Engineer: What surface of the target does the binder cover?

Analyst: A patch made mostly of loops, mixing hydrophobic, polar and charged side chains, on a quinone reductase from Actinomycetes. The structures and binding changes we discuss are all predictions, not measurements.

Engineer: The target sequence is: MTTIGIIIGSTRPGRNGEGVARWVRELAVAHAGDAADFELVDLLDYRLPLLDEPIPAARADGTQPHTRHWAERIAACDAFVIVTPEYNTTAPSSLTNAIDYLLREWAGKPVGYVGYGIYGAVMAIHKLRAQAGVLRMADIGPQVALTLAEDFVNFSEFRPREFQAGRLRELLDELLAWERALVSLRTEAGAAS

Our starting 63-residue minibinder is: GESILERFLRTAEENPENAREAYINFFDEAKHNLPSAQVRELREVMAKRYPDDPEILDLLKES

Modelled complex:
């Protein structure tokens, strides 16, 4: 069964990212739950310190228990949806750090983005897309941009506009289509070895 | 036109029963994304409006 990891990019508890990620999961299960398992991947659960592996991921698997725990989680996912805020035009350092821990566990997998915040995290996602290319991921075209002014009642209660659900469904359909294409390449490469 | 800070402040004034939660939520995003002059204005408004609120005072100290 295909597993889609919904990564919660902010580590601050009790704020917008958790609610957005739950909305993503609920809609995803309702829309495509017979095609994939959708699982929340909360960075808080992995307690990753600032990257502390002495050898780069490109040259060796990590040796720290927290690295192995994180690597095992990412390796078990076939595709990702990253839910992220924007801090000073970029993704949170906790998210960037978590991504930087690994290499091969990301490769050959598609990724979609759900941004939220004052500007919908569009600049943060632009930078994450550049990083995805280096990691050999396929960043898909559709993305969701949720704004405090328009997708939160009175700037506080997450209540996405109706069309945002349509945008998320489009993202999920394309993510799954890319996953089907990319899994065949991984399977064929493994068989040919 | 109306800046995002001006729009927020107007919304908070028009919805006083929700204003406290709205300030907390907006400040959490604004401190990372708005120009420093606007963040400073927001801090001043929050400190003046909620001078004895321990959660808001702690929030203002963290930045």
């Amino acid at each position: 069964m295909t597993t889609i990891g919904i990564i919660i990019g902010s580590t601050r508890p009790g704020r917008n990212g958790e609610g957005v990620a739950r909305w993503v999961r609920e809609l995803a299960v309702a829309h495509a739950g017979d095609a994939a398992d959708f699982e929340l991947v909360d960075l808080l659960d992995y307690r990753l310190p600032l990257l502390d592996e002495p050898i780069p991921a490109a040259r060796a698997d990590g040796t720290q228990p927290h690295t192995r725990h994180w690597a095992e989680r990412i390796a078990a996912c076939d595709a990702f949806v990253i839910v992220t805020p924007e801090y000073n035009t970029t993704a949170p350092s906790s998210l960037t750090n978590a991504i930087d821990y690994l290499l091969r566990e990301w490769a050959g997998k598609p990724v979609g983005y759900v941004g939220y915040g004052i500007y919908g995290a569009v600049m943060a996602i632009h930078k994450l897309r550049a990083q995805a290319g280096v990691l050999r991921m396929a960043d898909i075209g559709p993305q969701v941009a949720l704004t405090l002014a328009e997708d939160f009642v009175n700037f506080s209660e997450f209540r996405p506009r109706e069309f945002q659900a349509g945008r998320l469904r489009e993202l999920l359909d394309e993510l799954l289509a890319w996953e089907r294409a990319l899994v065949s390449l991984r399977t064929e490469a493994g068989a040919a070895s | 036109g109306e800046s995002i800070l001006e729009r927020f402040l107007r919304t908070a004034e028009e919805n006083p029963e929700n204003a406290r939660e709205a300030y907390i939520n907006f400040f959490d995003e604004a401190k990372h994304n708005l120009p420093s002059a606007q963040v400073r204005e927001l801090r001043e408004v929050m400190a003046k409006r909620y001078p004895d609120d321990p959660e808001i005072l702690d929030l203002l100290k963290e930045s």

How do they meet?

Analyst: The binder's first two helices lie against the target's Ile118 and Phe155, with polar contacts around them.

Engineer: Is predicted binding worse or better with the binder swaps K31E and N33H?

Analyst: Worse. Glu31 removes a like-charge pairing with the target's Arg12. His33 gains packing, but keeps only one of Asn33's hydrogen bonds to the target backbone, holding Glu86 and losing Asn88. That loss may outweigh the charge relief.

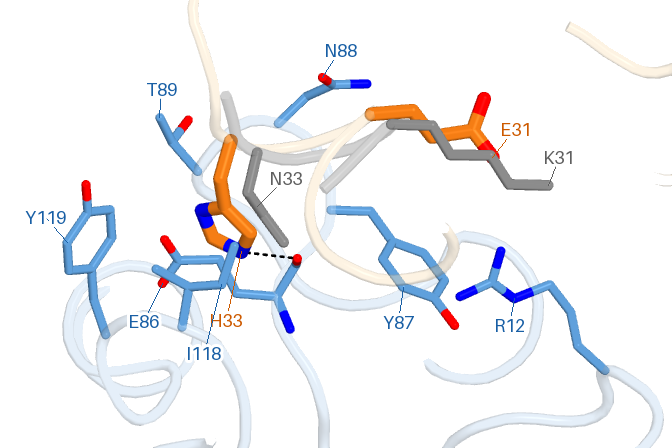
K31E and N33H near the target's Arg12, Glu86 and Asn88, with old side chains gray, new ones orange and target residues blue. Dashes in these pictures mark polar contacts in a single prediction; the text goes by what most predictions agree on, which may be fewer bonds.

Engineer: Does the N15R and A30L variant enhance binding?

Analyst: No, it reduces predicted binding. The binder's Arg15 still meets the target's Asn154, and Leu30 reaches the target's Ile118. However, the binder's Asn25 loses its original hydrogen bonds, which may be the cost.

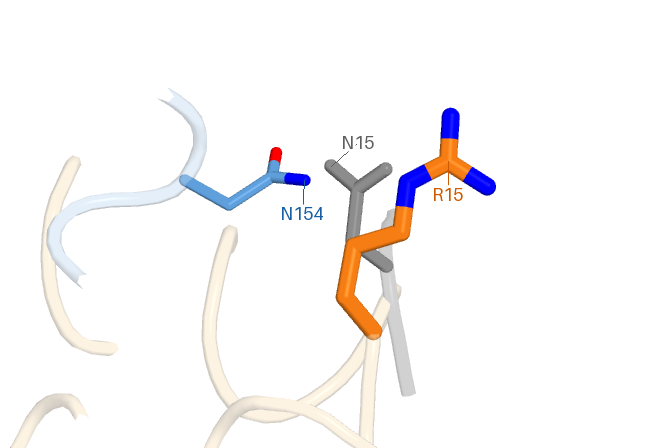
N15R beside the target's Asn154.

Engineer: Where does A22L with E29S stand against the working design?

Analyst: Behind it in the predictions. Leu22 gains contact with the target's Asn154, but the short Ser29 no longer reaches the target's Leu148. The binder's Asn25 also loses its hydrogen bond to the target's Asn16.

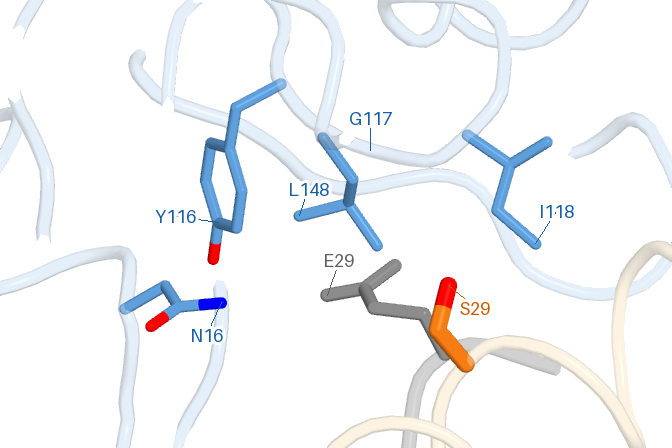
E29S near the target's Ile118 and Leu148.

Engineer: Is N18T with R20H a stronger binder, a weaker one, or no change?

Analyst: Stronger, as modelled, so it becomes the working design. Thr18 gives up a hydrogen bond to the target's Ser156, and position 20 has no lasting contact either way. The benefit may be indirect, since the binder's Glu21, Ala22 and Glu29 now settle against the target's Ser156, Phe155 and Gly117, respectively.

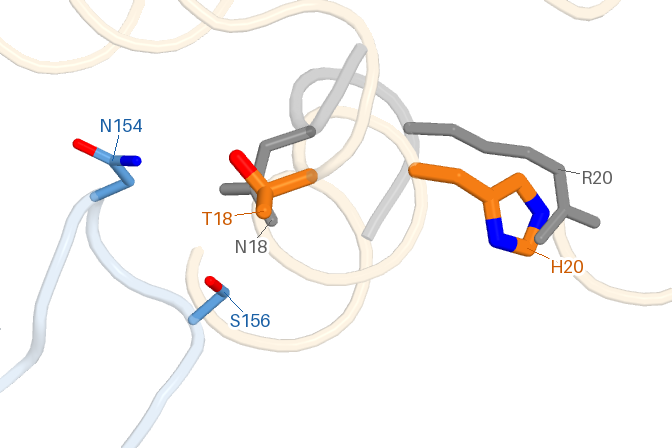
N18T and R20H, with the target's Asn154 and Ser156.

Engineer: What is the binding consequence of F8H, N25A and H32Y?

Analyst: Greatly reduced predicted binding, with no reliable placement of the binder. Alanine cannot supply Asn25's side-chain hydrogen bonding, and histidine is a more polar partner than Phe8 for the target's Phe155. The individual effects cannot be separated.

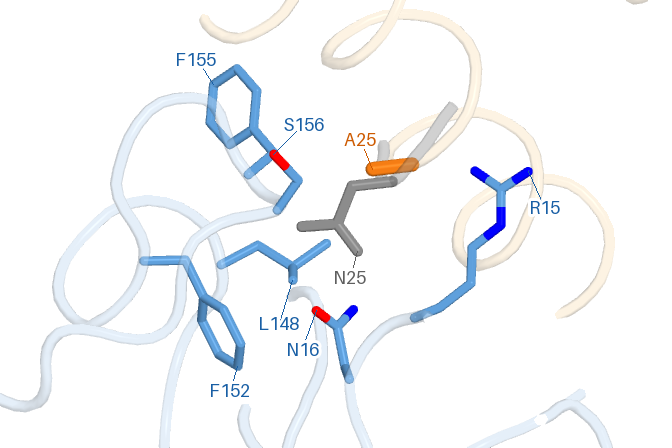
N25A near the target's Asn16 and Phe155.

Engineer: How do E21A, F26Y and A30R alter the interaction?

Analyst: It is sharply diminished in the model. Ala21 loses a salt bridge to the target's Arg15. Tyr26 and Arg30 both touch the target's Ile118, but the binder's Ile4 comes away from that residue and from Phe155. Polar groups may suit this hydrophobic patch poorly.

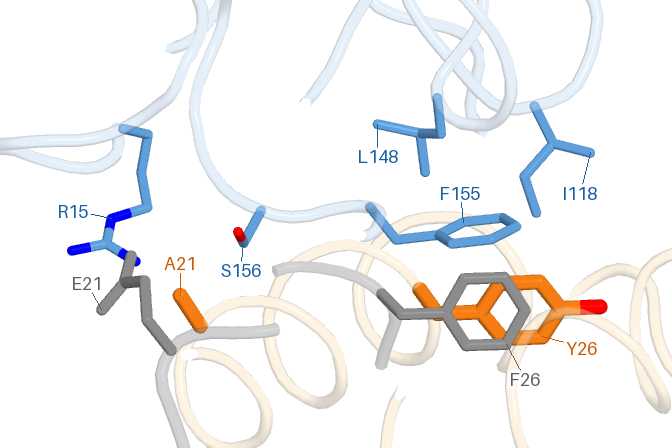
F26Y and E21A with the target's Arg15, Ile118 and Phe155.

Engineer: Is binding worse or better with F26S and D28S?

Analyst: Far worse, by prediction, and the binder shifts. Ser26 loses the ring that met the target's Phe155, as the binder's Ile4 and Arg7 also lose that contact. Ser28 trades a salt bridge with the target's Arg12 for a hydrogen bond to its Asn88.

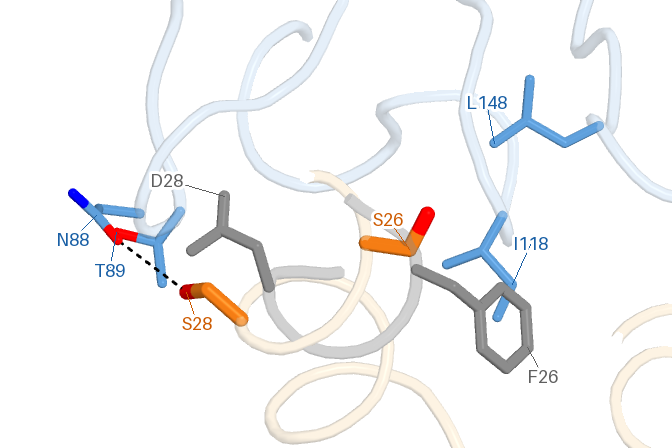
F26S and D28S near the target's Asn88 and Ile118, with the old binder overlaid on the new pose.

Engineer: Do D28E, E29K and E55K enhance binding?

Analyst: No, predicted binding falls steeply and the pose becomes uncertain. Glu29 lay against the target's Gly117, Ile118 and Leu148, where a long positive side chain may not fit. Lys55 also replaces an acid that paired with the target's Arg15.

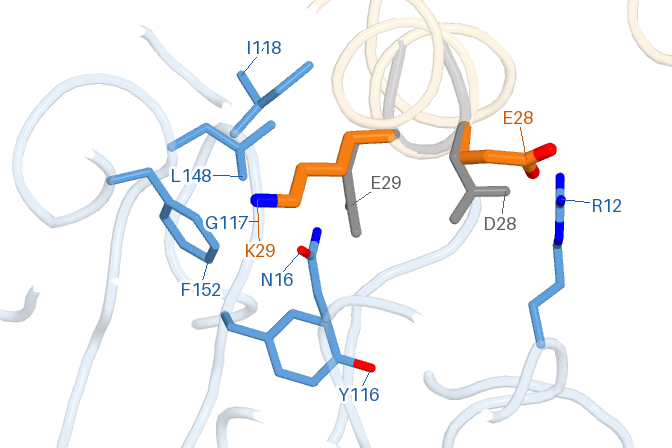
E29K and D28E overlaid on the earlier pose, near the target's Arg12, Ile118 and Leu148.

Engineer: Where does the R7K, T18Q and A30Y variant stand?

Analyst: Far behind the working design, with no dependable pose predicted. Ala30 only grazed the target's Ile118, so tyrosine may crowd that spot. Lysine may also imperfectly replace Arg7, which paired with the target's Glu150.

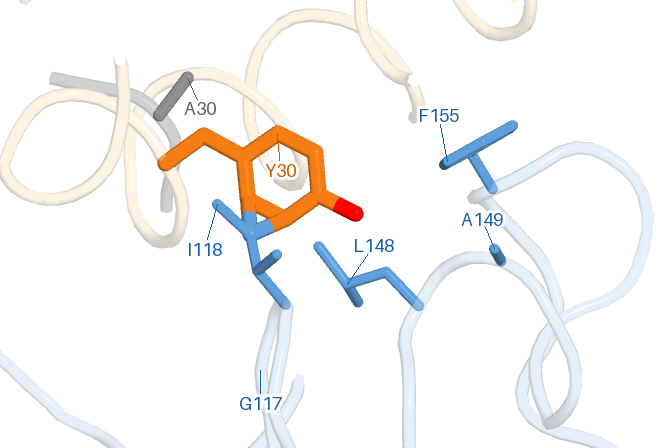
A30Y near the target's Ile118 and Leu148.

Engineer: How would you classify I24L, N25D and D28E?

Analyst: As a much weaker binder, computationally. Leu24 leaves the target's Arg15, and Glu28 touches its Arg12 without a salt bridge. Asp25 loses both of Asn25's hydrogen bonds, plausibly because a carboxylate cannot donate one as an amide can.

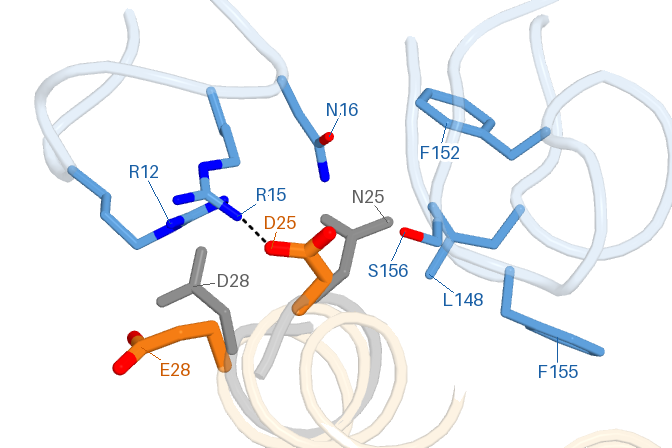
N25D and D28E near the target's Arg12, Asn16 and Phe155.

Engineer: What do D28P and K48R mean for binding?

Analyst: Enhanced predicted binding, and both carry forward. Pro28 rests against the target's Arg12 without the salt bridge, while position 48 stays off the interface. The binder's Lys31 no longer sits near that arginine, which may ease repulsion, but the contacts give no clear explanation.

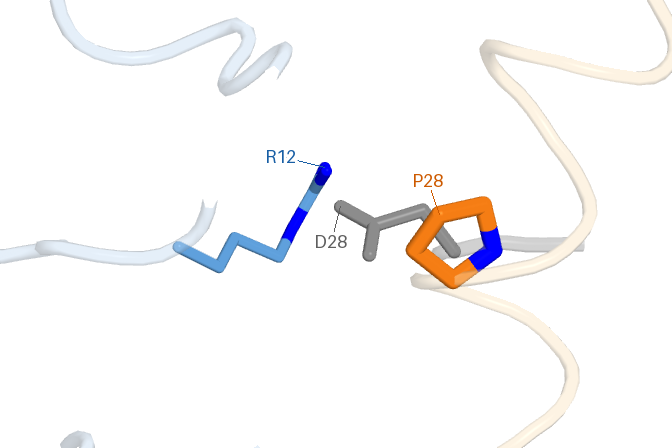
D28P beside the target's Arg12.

Engineer: How do E29R and L34Y change the interaction?

Analyst: It is heavily diminished in the prediction, which finds no convincing pose. Both original residues touched the target's Ile118, and both replacements are bulkier, so crowding is possible.

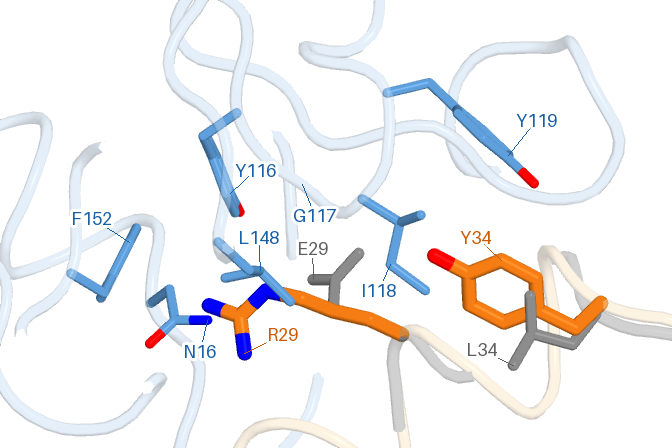
E29R and L34Y overlaid on the earlier pose, around the target's Ile118.

Engineer: Is binding worse or better with P28D, E29D and K31R?

Analyst: Better, as computed, making this the working design. The shorter Asp29 keeps its packing and hydrogen-bonds to the backbone of the target's Ile118. Asp28 restores the salt bridge to the target's Arg12, and the binder's Glu62 adds another. Together these may offset Arg31 bringing positive charge near that arginine.

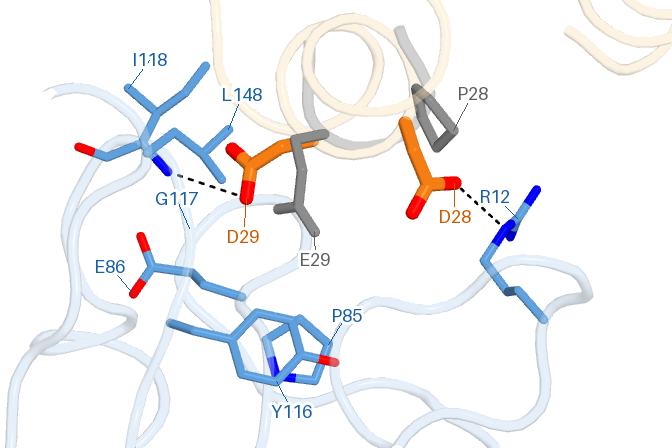
E29D and P28D with the target's Arg12, Gly117 and Ile118.

Engineer: Does F8M with A22I enhance binding?

Analyst: No, modelled binding is reduced. Met8 still touches the target's Phe155, but without an aromatic ring. Ile22 meets the target's Asn154 instead of Phe155, while the binder's Asn15 loses its hold on Asn154, perhaps displaced by the added bulk.

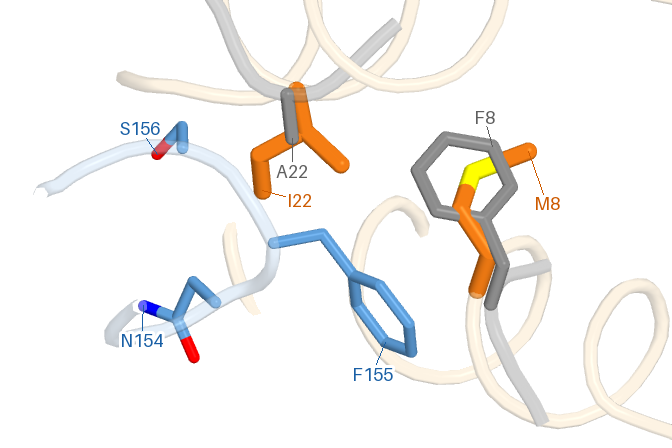
A22I and F8M near the target's Asn154 and Phe155.

Engineer: Where do F8Y, N15D and E62P leave us?

Analyst: Far behind the working design in predicted binding, without a trustworthy pose. The swaps alter residues that contacted the target's Phe155, Asn154 and Arg12, respectively. Proline cannot form Glu62's salt bridge, though any of the three could be responsible.

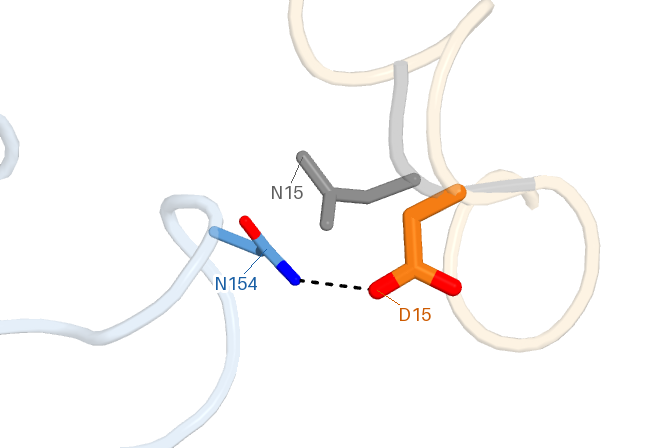
N15D beside the target's Asn154.

Engineer: Is F8Y with F26Y and D29E stronger, weaker or unchanged?

Analyst: Much weaker, as predicted, with the binder's position unresolved. Both tyrosines add hydroxyls where phenylalanines met the target's Phe155, and burying those may be costly. Lengthening Asp29 may also forfeit its hydrogen bond to the target backbone.

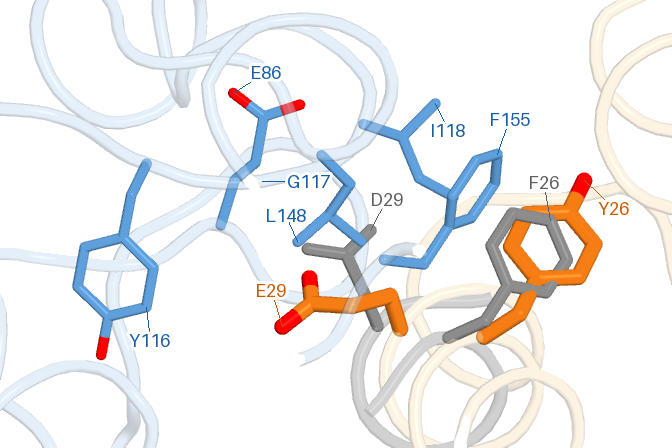
D29E and F26Y near the target's Ile118 and Phe155.

Engineer: What follows for binding from R7Q, F8I and H32E?

Analyst: Greatly reduced binding is predicted. Neutral Gln7 loses the salt bridge to the target's Glu150. Ile8 still touches the target's Phe155, and Glu32 keeps the contacts with its Tyr87 and Asn88. The lost charge pair and rings may matter, but the contacts only partly explain so large a drop.

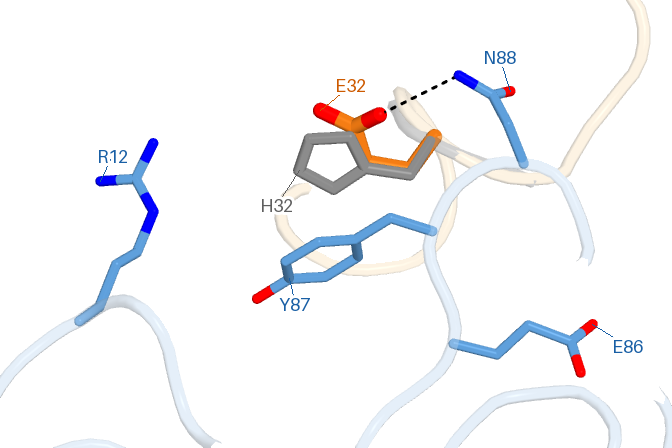
H32E near the target's Glu86, Tyr87 and Asn88.

Engineer: How do F8M, N25S and H32Y alter the interaction?

Analyst: It is diminished in the model. Met8 retains contact with the target's Phe155, but Ser25 loses the hydrogen bond to that residue's backbone, keeping only the one to the target's Asn16. Tyr32 stays against the target's Tyr87 but loses the backbone pairing with Asn88.

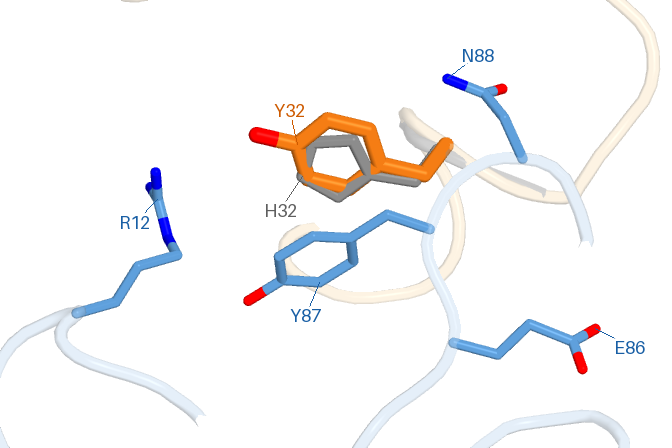
H32Y near the target's Tyr87 and Asn88.

Engineer: Which design is best overall?

Analyst: The one carrying N18T, R20H, E29D, K31R and K48R, with Asp28 restored. It has a confidently modelled interface and far better predicted binding than the start.

Its sequence is: GESILERFLRTAEENPETAHEAYINFFDDARHNLPSAQVRELREVMARRYPDDPEILDLLKES

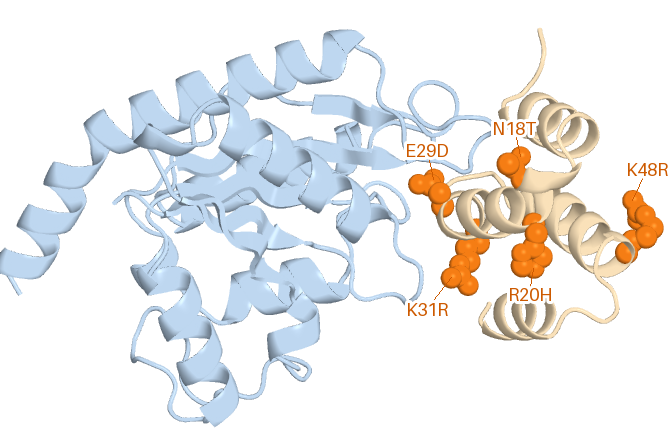
The final complex, with the target pale blue, the binder pale orange and side chains that differ from the start as orange spheres.

Engineer: What does this target want from a binder?

Analyst: The predictions favor hydrophobic cover for the target's Ile118 and Phe155, supplied by the binder's Ile4, Phe8, Phe26 and Leu34, with small alanines at 22 and 30. Around that core, they favor side chains that hydrogen-bond to the target backbone: amides at 25 and 33, and a short acid at 29. The binder's Asn15 holds the target's Asn154, and His32 lies against its Tyr87. Arg7 pairs with the target's Glu150, and acids at 28 and 62 pair with its Arg12, although proline is also tolerated at 28.

They disfavor replacing either core phenylalanine or Asn25, enlarging 22 or 30, and putting a long positive side chain at 29. Every variant combines several swaps, so these preferences are inferred from patterns rather than isolated effects.